# Edits to a minibinder against phosphotransferase enzyme IIA

The target is the glucose-specific phosphotransferase enzyme IIA component from Actinomycetes.

Target sequence: MLDLLRKWKRQIVGETHMEPHVAHEALYRPVQGRAVDITEVPDPVFAQKIMGDGFAVLPDEGVFRAPVAGELVLVAETMHAFAIRTDAGAEVLVHIGIDTVGLKGEGFTAHAQAGRWVQAGEPIISCDLRSQEAKVPSMITPVVVTNGDRFTMTGRNLSAANDGAVAVIVSN

Starting binder sequence: MSEKEKKYEEEAKEAFEEGKRILKELGYEVEQDGNSMTVSLKLDGKDLEITVPQEDAIILDKLLNFVMKNQ

Predicted structure:
């Protein structure tokens, strides 16, 4: 049983043995909307940073894009989340909405598959935002660094323009 | 339901049941409500209830890592 969790975890965390190098990775919002502090997410697993440090976006549209360049290491089967591993090894999870796993992929469309390199701004998952909003508590979208023991989010600018960096990821 | 969807659901259910077993063995209070479990824990002196939906194995994995790190 732990082998299933370990297999899935390897897809998110990776198995690199390379030494980390110094990184300054600009982190963009994955979707147009208002960037807010992670503590404003109405789910304690995100707000209390159990998933990692981050920010969240209250979306204005339904096109969710890569917030950073890297390998797309996860597209959830229910298309409610995706994760990217940067060249420096930082792992960034985008979790689209709250309780959206329960939609079982209905209303979502994937535009990329795991295993390939993506650029910042590249569409990964889309949905009809108004339709999904009617079915879940919130479409607020956390963006978290899941390997905080190796990487720190800093330089936050929640008022950045839509094409501006919201934060910077640096190596510890 | 497609073969891919059936396999995902079976794997998610297996992970969910194993995660519940592990949390109970570690001494956490776990209540199941339909297709979710709620785990009671303390963080920084606050009582928290963390809800893990059966099909969201991403949340389950991070929660398990979090609680094992704090043992």
């Amino acid at each position: 049983m732990l082998d299933l969790l370990r297999k899935w975890k390897r897809q998110i965390v990776g198995e690199t043995h390379m030494e980390p190098h110094v990184a300054h990775e600009a982190l963009y919002r994955p979707v147009q909307g208002r960037a807010v502090d992670i503590t404003e997410v109405p789910d304690p697993v995100f707000a209390q940073k159990i998933m990692g440090d981050g920010f969240a976006v209250l979306p204005d549209e339904g096109v969710f894009r890569a917030p950073v360049a890297g390998e797309l290491v996860l597209v959830a089967e229910t298309m409610h989340a995706f994760a990217i591993r940067t060249d420096a090894g930082a792992e960034v999870l985008v979790h689209i909405g709250i309780d959206t796993v329960g939609l079982k992929g209905e209303g979502f469309t994937a535009h990329a598959q795991a295993g390939r390199w993506v650029q910042a701004g590249e569409p990964i998952i889309s949905c009809d935002l108004r339709s999904q909003e009617a079915k879940v508590p919130s479409m607020i979208t956390p963006v978290v660094v899941t390997n905080g023991d190796r990487f720190t989010m800093t330089g936050r600018n929640l008022s950045a323009a839509n094409d501006g960096a919201v934060a910077v990821i640096v190596s510890n | 339901m497609s073969e891919k969807e059936k396999k995902y659901e079976e794997e998610a259910k297996e992970a969910f049941e194993e995660g519940k077993r592990i949390l109970k063995e570690l001494g956490y209070e776990v209540e199941q409500d339909g297709n979710s479990m709620t785990v009671s824990l303390k963080l920084d002196g606050k009582d928290l209830e963390i809800t893990v939906p059966q099909e969201d194995a991403i949340i389950l994995d991070k929660l398990l890592n979090f609680v094992m790190k704090n043992q």

Nothing here was tested at the bench; all structures and all effects on binding are model predictions.

## E9D/D56I

The E9D/D56I mutant is predicted to bind worse than the starting binder. In the parent sequence, loop residue D56 hydrogen-bonds to target H80 and H95. Isoleucine cannot make these bonds and instead rests against target H80 and A81. On the binder's first helix, E9D gives up a salt bridge to target K104 and leaves a negative charge near target E77. The binder also shifts, and either edit could account for the loss.

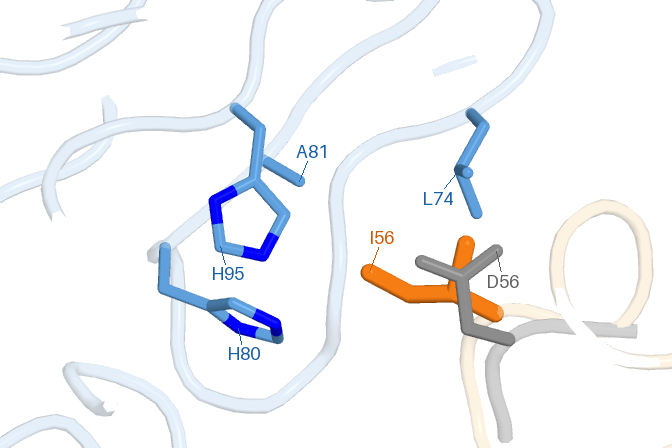
D56I near target L74, H80, A81 and H95, with the earlier binder overlaid on the new pose; the old side chain is gray, the new one orange and target residues blue. Throughout, dashed lines are the polar contacts of just the one model drawn; a bond that most other predictions lack is treated as absent in the text.

## I50Q

I50Q brings a large predicted loss. Binder I50, on the third strand, lies against a nonpolar patch formed by the target's P44, V45 and I50. With glutamine there, no reliable complex is predicted, probably because a polar amide is poorly suited to covering this patch.

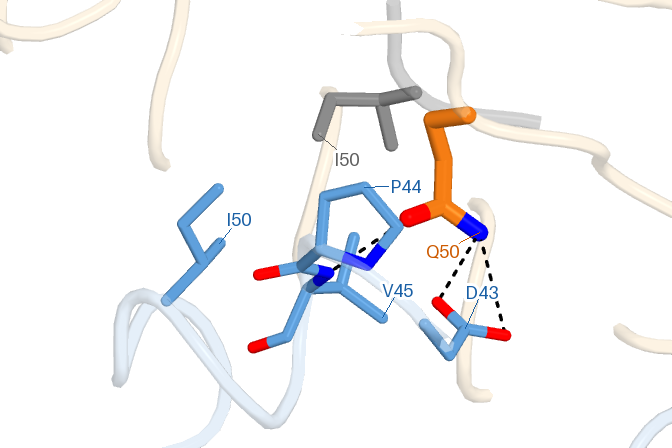
I50Q with target D43, P44, V45 and I50.

## E55W/I58N

Predicted binding is sharply reduced for E55W/I58N, and the binder's placement becomes uncertain. In the parent sequence, loop residue E55 pairs with target K104, while I58 on the second helix contacts target L74 and L93. The mutant replaces the charge with a bulky ring and the hydrophobic side chain with an amide. Their separate costs are unknown.

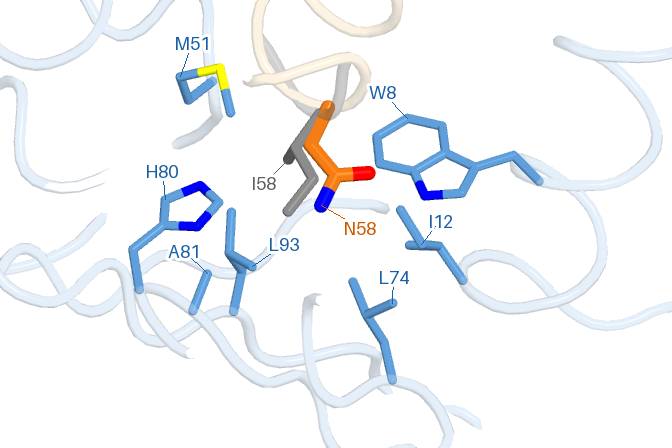
I58N overlaid on the parent pose, among target residues including L74, H80 and L93.

## K46R/I58T

K46R/I58T ranks far lower than the parent sequence, with no dependable binding mode. Binder K46, on the third strand, has no persistent target contact, and arginine preserves its charge. I58T is therefore the likelier cause, though it is not tested alone. Threonine is branched like isoleucine but smaller and more polar, and may cover target L74 and L93 poorly.

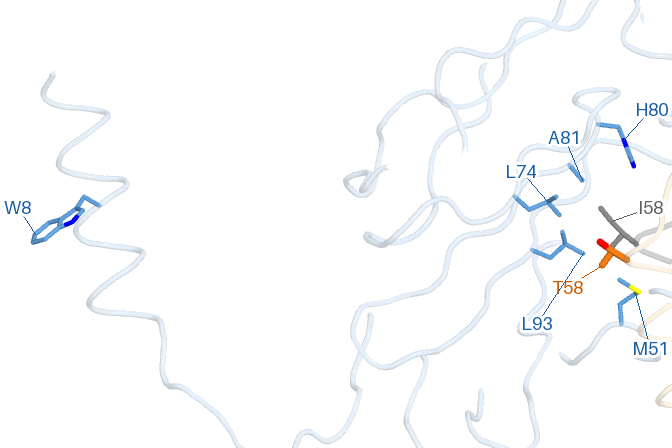
I58T with nearby target residues, including M51, L74 and L93.

## L60Y/N65W

L60Y/N65W is computed to be strongly unfavorable, and the model cannot place the mutant with confidence. Both positions lie on the binder's second helix, and neither consistently touches the target in the parent sequence, so lost contacts do not explain the result. The larger rings might crowd the interface or disturb the binder's own packing.

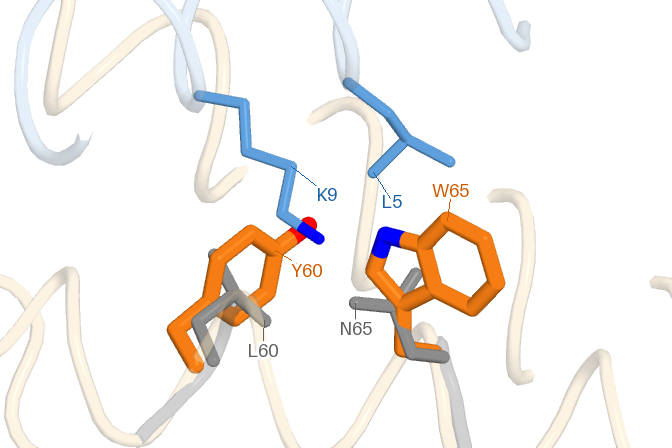
L60Y and N65W with target L5 and K9.

## E11L/D61L

The E11L/D61L mutant is predicted to bind worse, and its position on the target is unresolved. In the parent sequence, E11 on the first helix touches target L4, and D61 on the second touches target W8. Leucine might seem a natural partner for these nonpolar residues, but the acids may supply useful charge near the target's basic N-terminal helix.

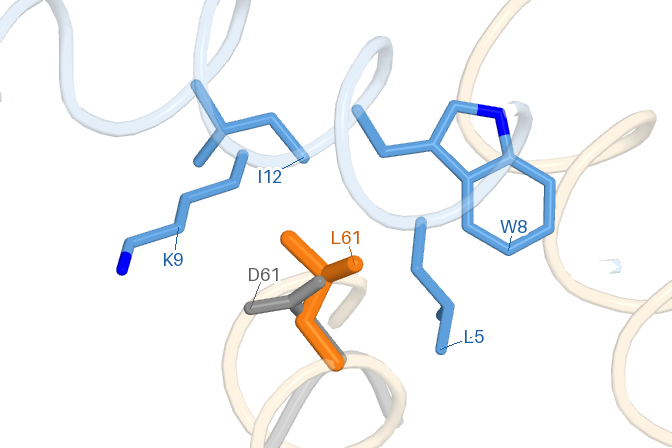
D61L with target L5, W8, K9 and I12.

## E55W/D56S

A large predicted loss follows E55W/D56S, and no trustworthy complex emerges. These edits remove the binder loop's adjacent acids: E55, which pairs with target K104, and D56, which bonds to target H80 and H95. Serine may be too short to bridge the histidines, although the tryptophan could also be responsible.

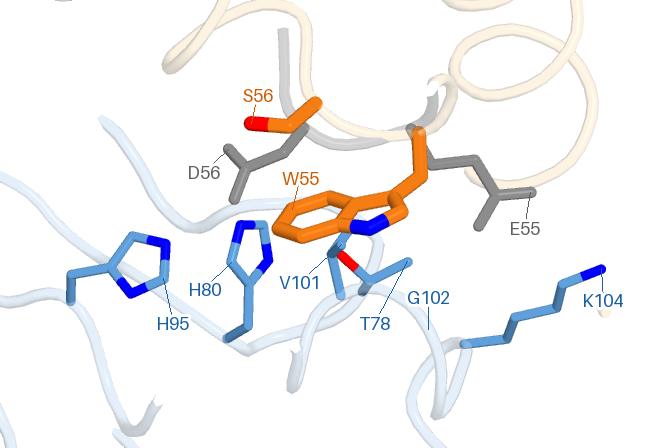
E55W and D56S overlaid on the parent pose, near target residues including H80, H95, V101 and K104.

## D56E

D56E is predicted to bind far better. Glutamate keeps the hydrogen bonds to target H80 and H95 and the packing against H80 and V101, and now packs against H95 as well. Its extra methylene plausibly lets the carboxylate reach the histidines more comfortably.

The binder also shifts. Its I22, L43 and I58 pick up contacts with target M1, Q48 and I12, respectively, while its E9 parts from target K104 and its I58 from target L74. D56E is carried forward in the parent sequence.

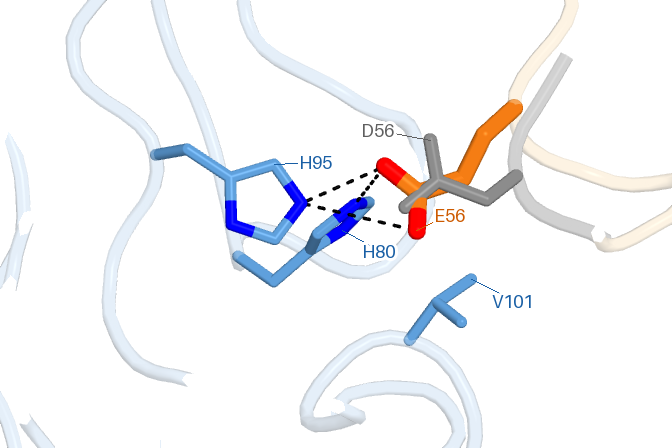
D56E with target H80, H95 and V101.

## L60E

With L60E, predicted binding is greatly reduced and the docking is no longer reliable. In the current parent sequence, L60 on the second helix lies against target W8. Glutamate puts a charge into that nonpolar contact and may also weaken the binder's own packing. Together with the earlier tyrosine mutant, this suggests a preference for an aliphatic side chain of moderate size.

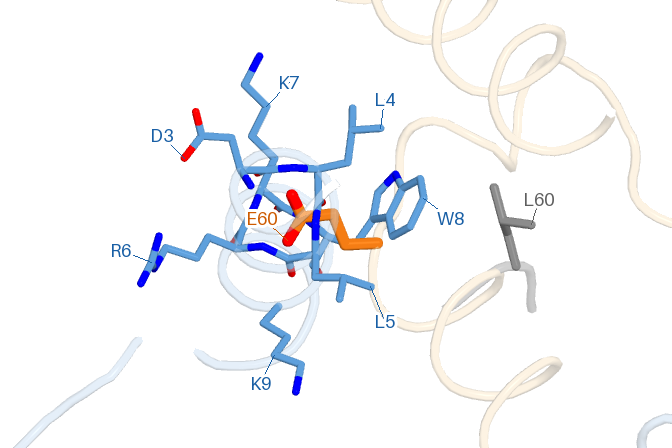
L60E overlaid on the parent pose, beside target residues including L4, L5, W8 and K9.

## Y8F/A15I

Predicted binding is essentially unchanged by Y8F/A15I. Both edits are on the binder's first helix. Y8 only grazes target E77, as does phenylalanine, so the hydroxyl appears to matter little. A15 contacts target L4 and W8, whereas isoleucine just brushes L5, so the added bulk makes no closer fit. Neither edit is kept.

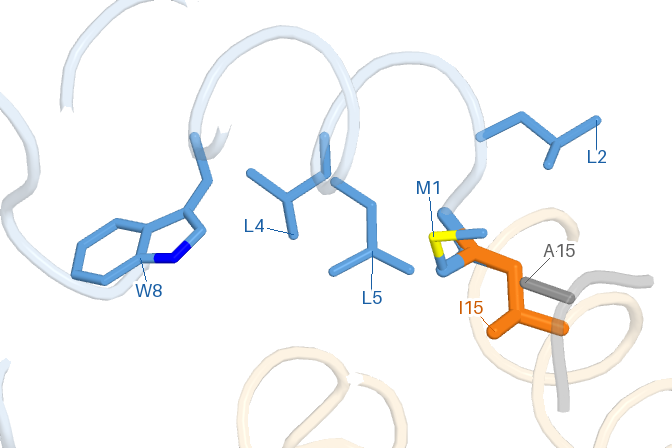
A15I with target M1, L2, L4, L5 and W8.

## L43K/A57P

L43K/A57P gives a predicted gain. Binder L43, on the second strand, rests against target Q48. Lysine preserves that contact, and its terminal amine adds a hydrogen bond to the Q48 backbone. At the start of the binder's second helix, A57P gives up a contact with target W8, and binder A15, I22 and I58 lose contacts with target L4, M1 and I12, respectively.

The new bond may explain the gain, but proline could also help by stiffening the start of the helix. Both edits join D56E in the parent sequence.

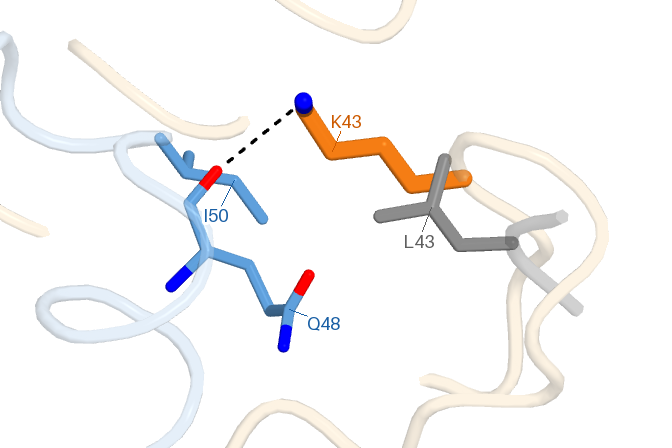
L43K with target Q48 and I50.

## K46S/E56T

The K46S/E56T mutant ranks much lower. Threonine at binder position 56 still hydrogen-bonds to target H80, but loses the bond to H95 and the packing against both histidines and V101. K46S removes only a glancing contact with target Q48, although binder K43 also lets go of that residue. The short, neutral threonine is the likelier cause, in line with the earlier isoleucine and serine mutants.

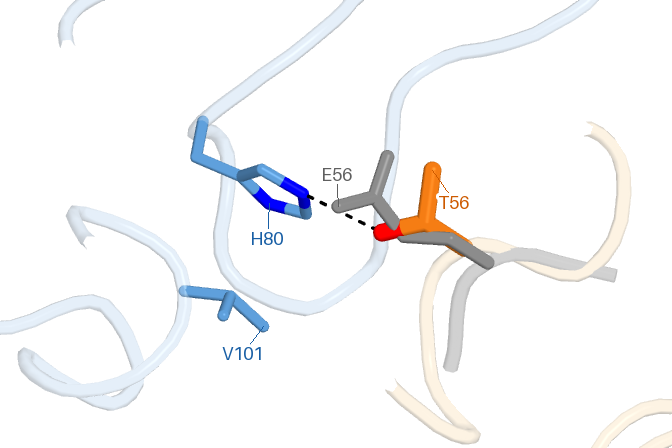
E56T near target H80 and V101, with the earlier binder overlaid on the new pose.

## L48F/K62L

L48F/K62L is computed to be highly unfavorable. On the binder's second helix, K62 lies along target M51 and T146 and hydrogen-bonds to the T146 backbone. Leucine keeps the packing but cannot make the bond. On the third strand, L48F trades target Q48 for target I50. The binder shifts, and its K43, P53 and I58 lose packing against target Q48, V101 and M51, respectively. The missing amine, the larger ring or both may be at fault.

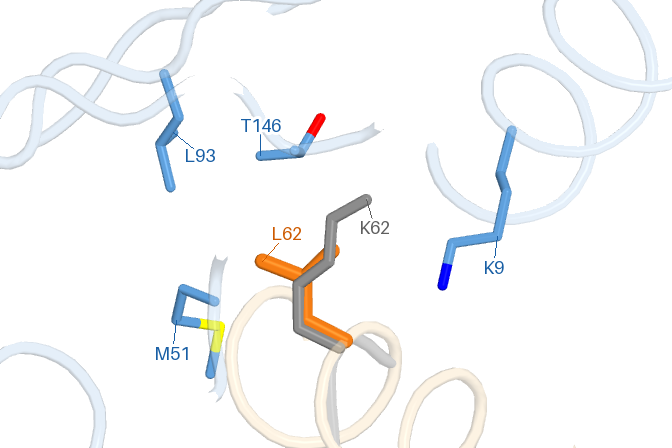
K62L near target K9, M51, L93 and T146, with the earlier binder overlaid on the new pose.

## E5R/E55L

Predicted binding is improved by E5R/E55L. In the parent sequence, E5 on the first helix sits close to the like charge of target E77. Arginine removes that repulsion and hydrogen-bonds to the backbone of target E77 and K104. Binder K4 also regains a salt bridge with E77, and binder I58 moves from target M51 back to L74.

E55L surrenders the salt bridge to target K104 and only skims H80, V101 and K104, so that bridge is dispensable in this setting. The contacts point to arginine as the source of the gain, though no mutant isolates it. Both edits enter the parent sequence.

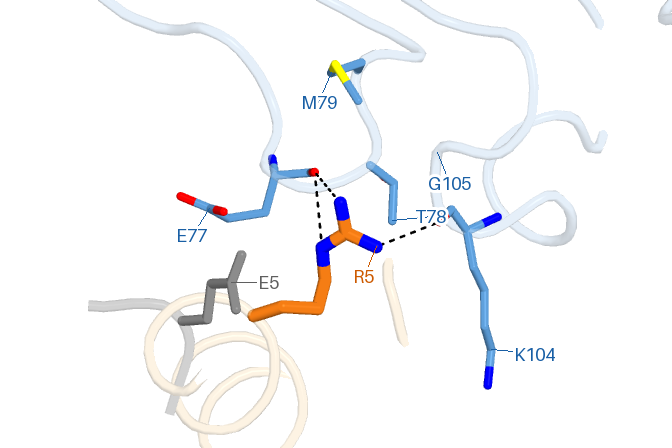
E5R with target E77, T78, M79, K104 and G105.

## E14K/P53H

E14K/P53H ranks about level with the parent sequence. Binder position 14, on the first helix, has no lasting target contact with either charge. At the end of the third strand, histidine leans on target V101 just as P53 does, which suggests that this contact tolerates different rings. The edits are not retained.

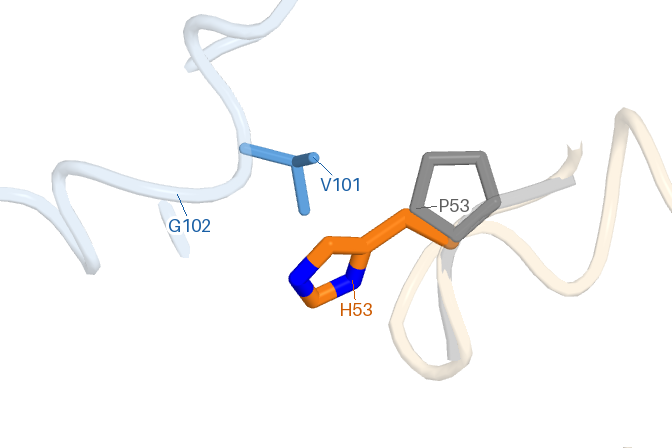
P53H with target V101 and G102.

## E14K

E14K alone also leaves predicted binding about the same and is not kept. Neither glutamate nor lysine engages the target consistently from here. This implies that P53H was roughly neutral too, with no hidden cancellation between the paired edits.

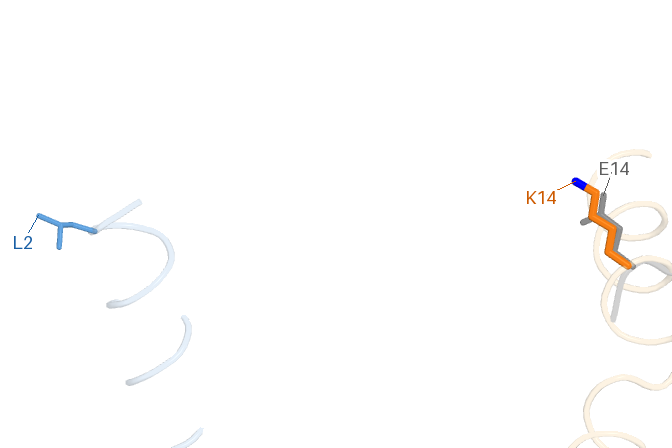
E14K with target L2.

## I50K

The I50K mutant is predicted to bind much worse, and no convincing complex forms in the model. Binder I50 still covers the target's P44, V45 and I50 in the parent sequence. Lysine has a hydrocarbon stem, but it is unbranched and ends in a charge. As with glutamine, the likely problem is a polar group on a nonpolar patch.

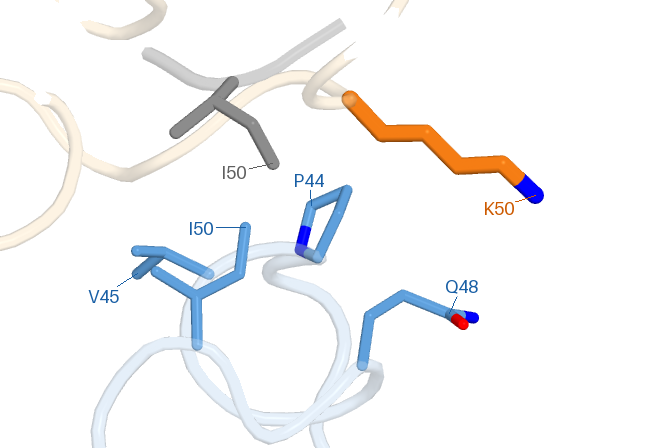
I50K overlaid on the parent pose, with target P44, V45, Q48 and I50.

## What the target wants from a binder

The best design carries E5R/L43K/E55L/D56E/A57P. It is predicted to bind far better than the starting binder, and its interface is modelled with confidence.

Final binder sequence: MSEKRKKYEEEAKEAFEEGKRILKELGYEVEQDGNSMTVSLKKDGKDLEITVPQLEPIILDKLLNFVMKNQ

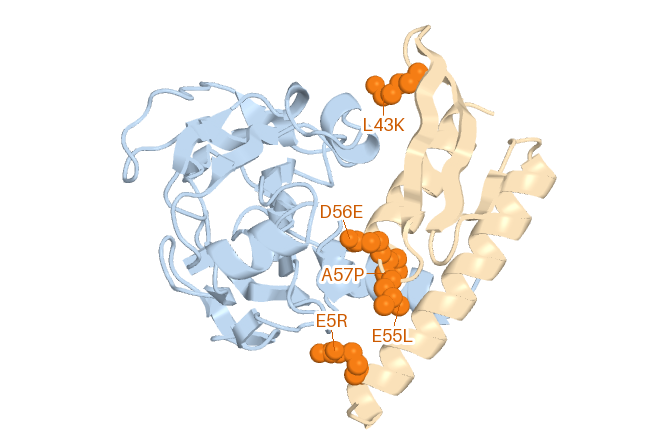
The final complex, with the target pale blue, the binder pale orange and side chains that differ from the start as orange spheres.

The predictions favor glutamate at binder position 56, reaching target H80 and H95. This is the clearest gain from a single edit, and every mutant with a neutral residue there ranks lower. They also favor hydrophobic side chains nearby: binder I50 on the target's P44, V45 and I50, and binder I58 on target W8, L74 and L93. Binder I59 covers target V45, F46 and M51, but is never varied.

Around this center, the favored design uses long, basic side chains. Binder K4 pairs with target E77, while R5, K43 and K62 bond to the target backbone at E77 and K104, at Q48, and at T146, respectively. Binder D61 supplies an acid for target K9. The evidence for these positions comes from modelled contacts and paired edits, so it is less direct.

The predictions argue against polar residues at binder position 50, an acid at 60 and, less certainly, polar residues at 58 or an acid facing target E77. Extra bulk or hydrophobicity brings no general benefit in these models, while binder positions 8, 14, 15 and 53 tolerate the substitutions tried.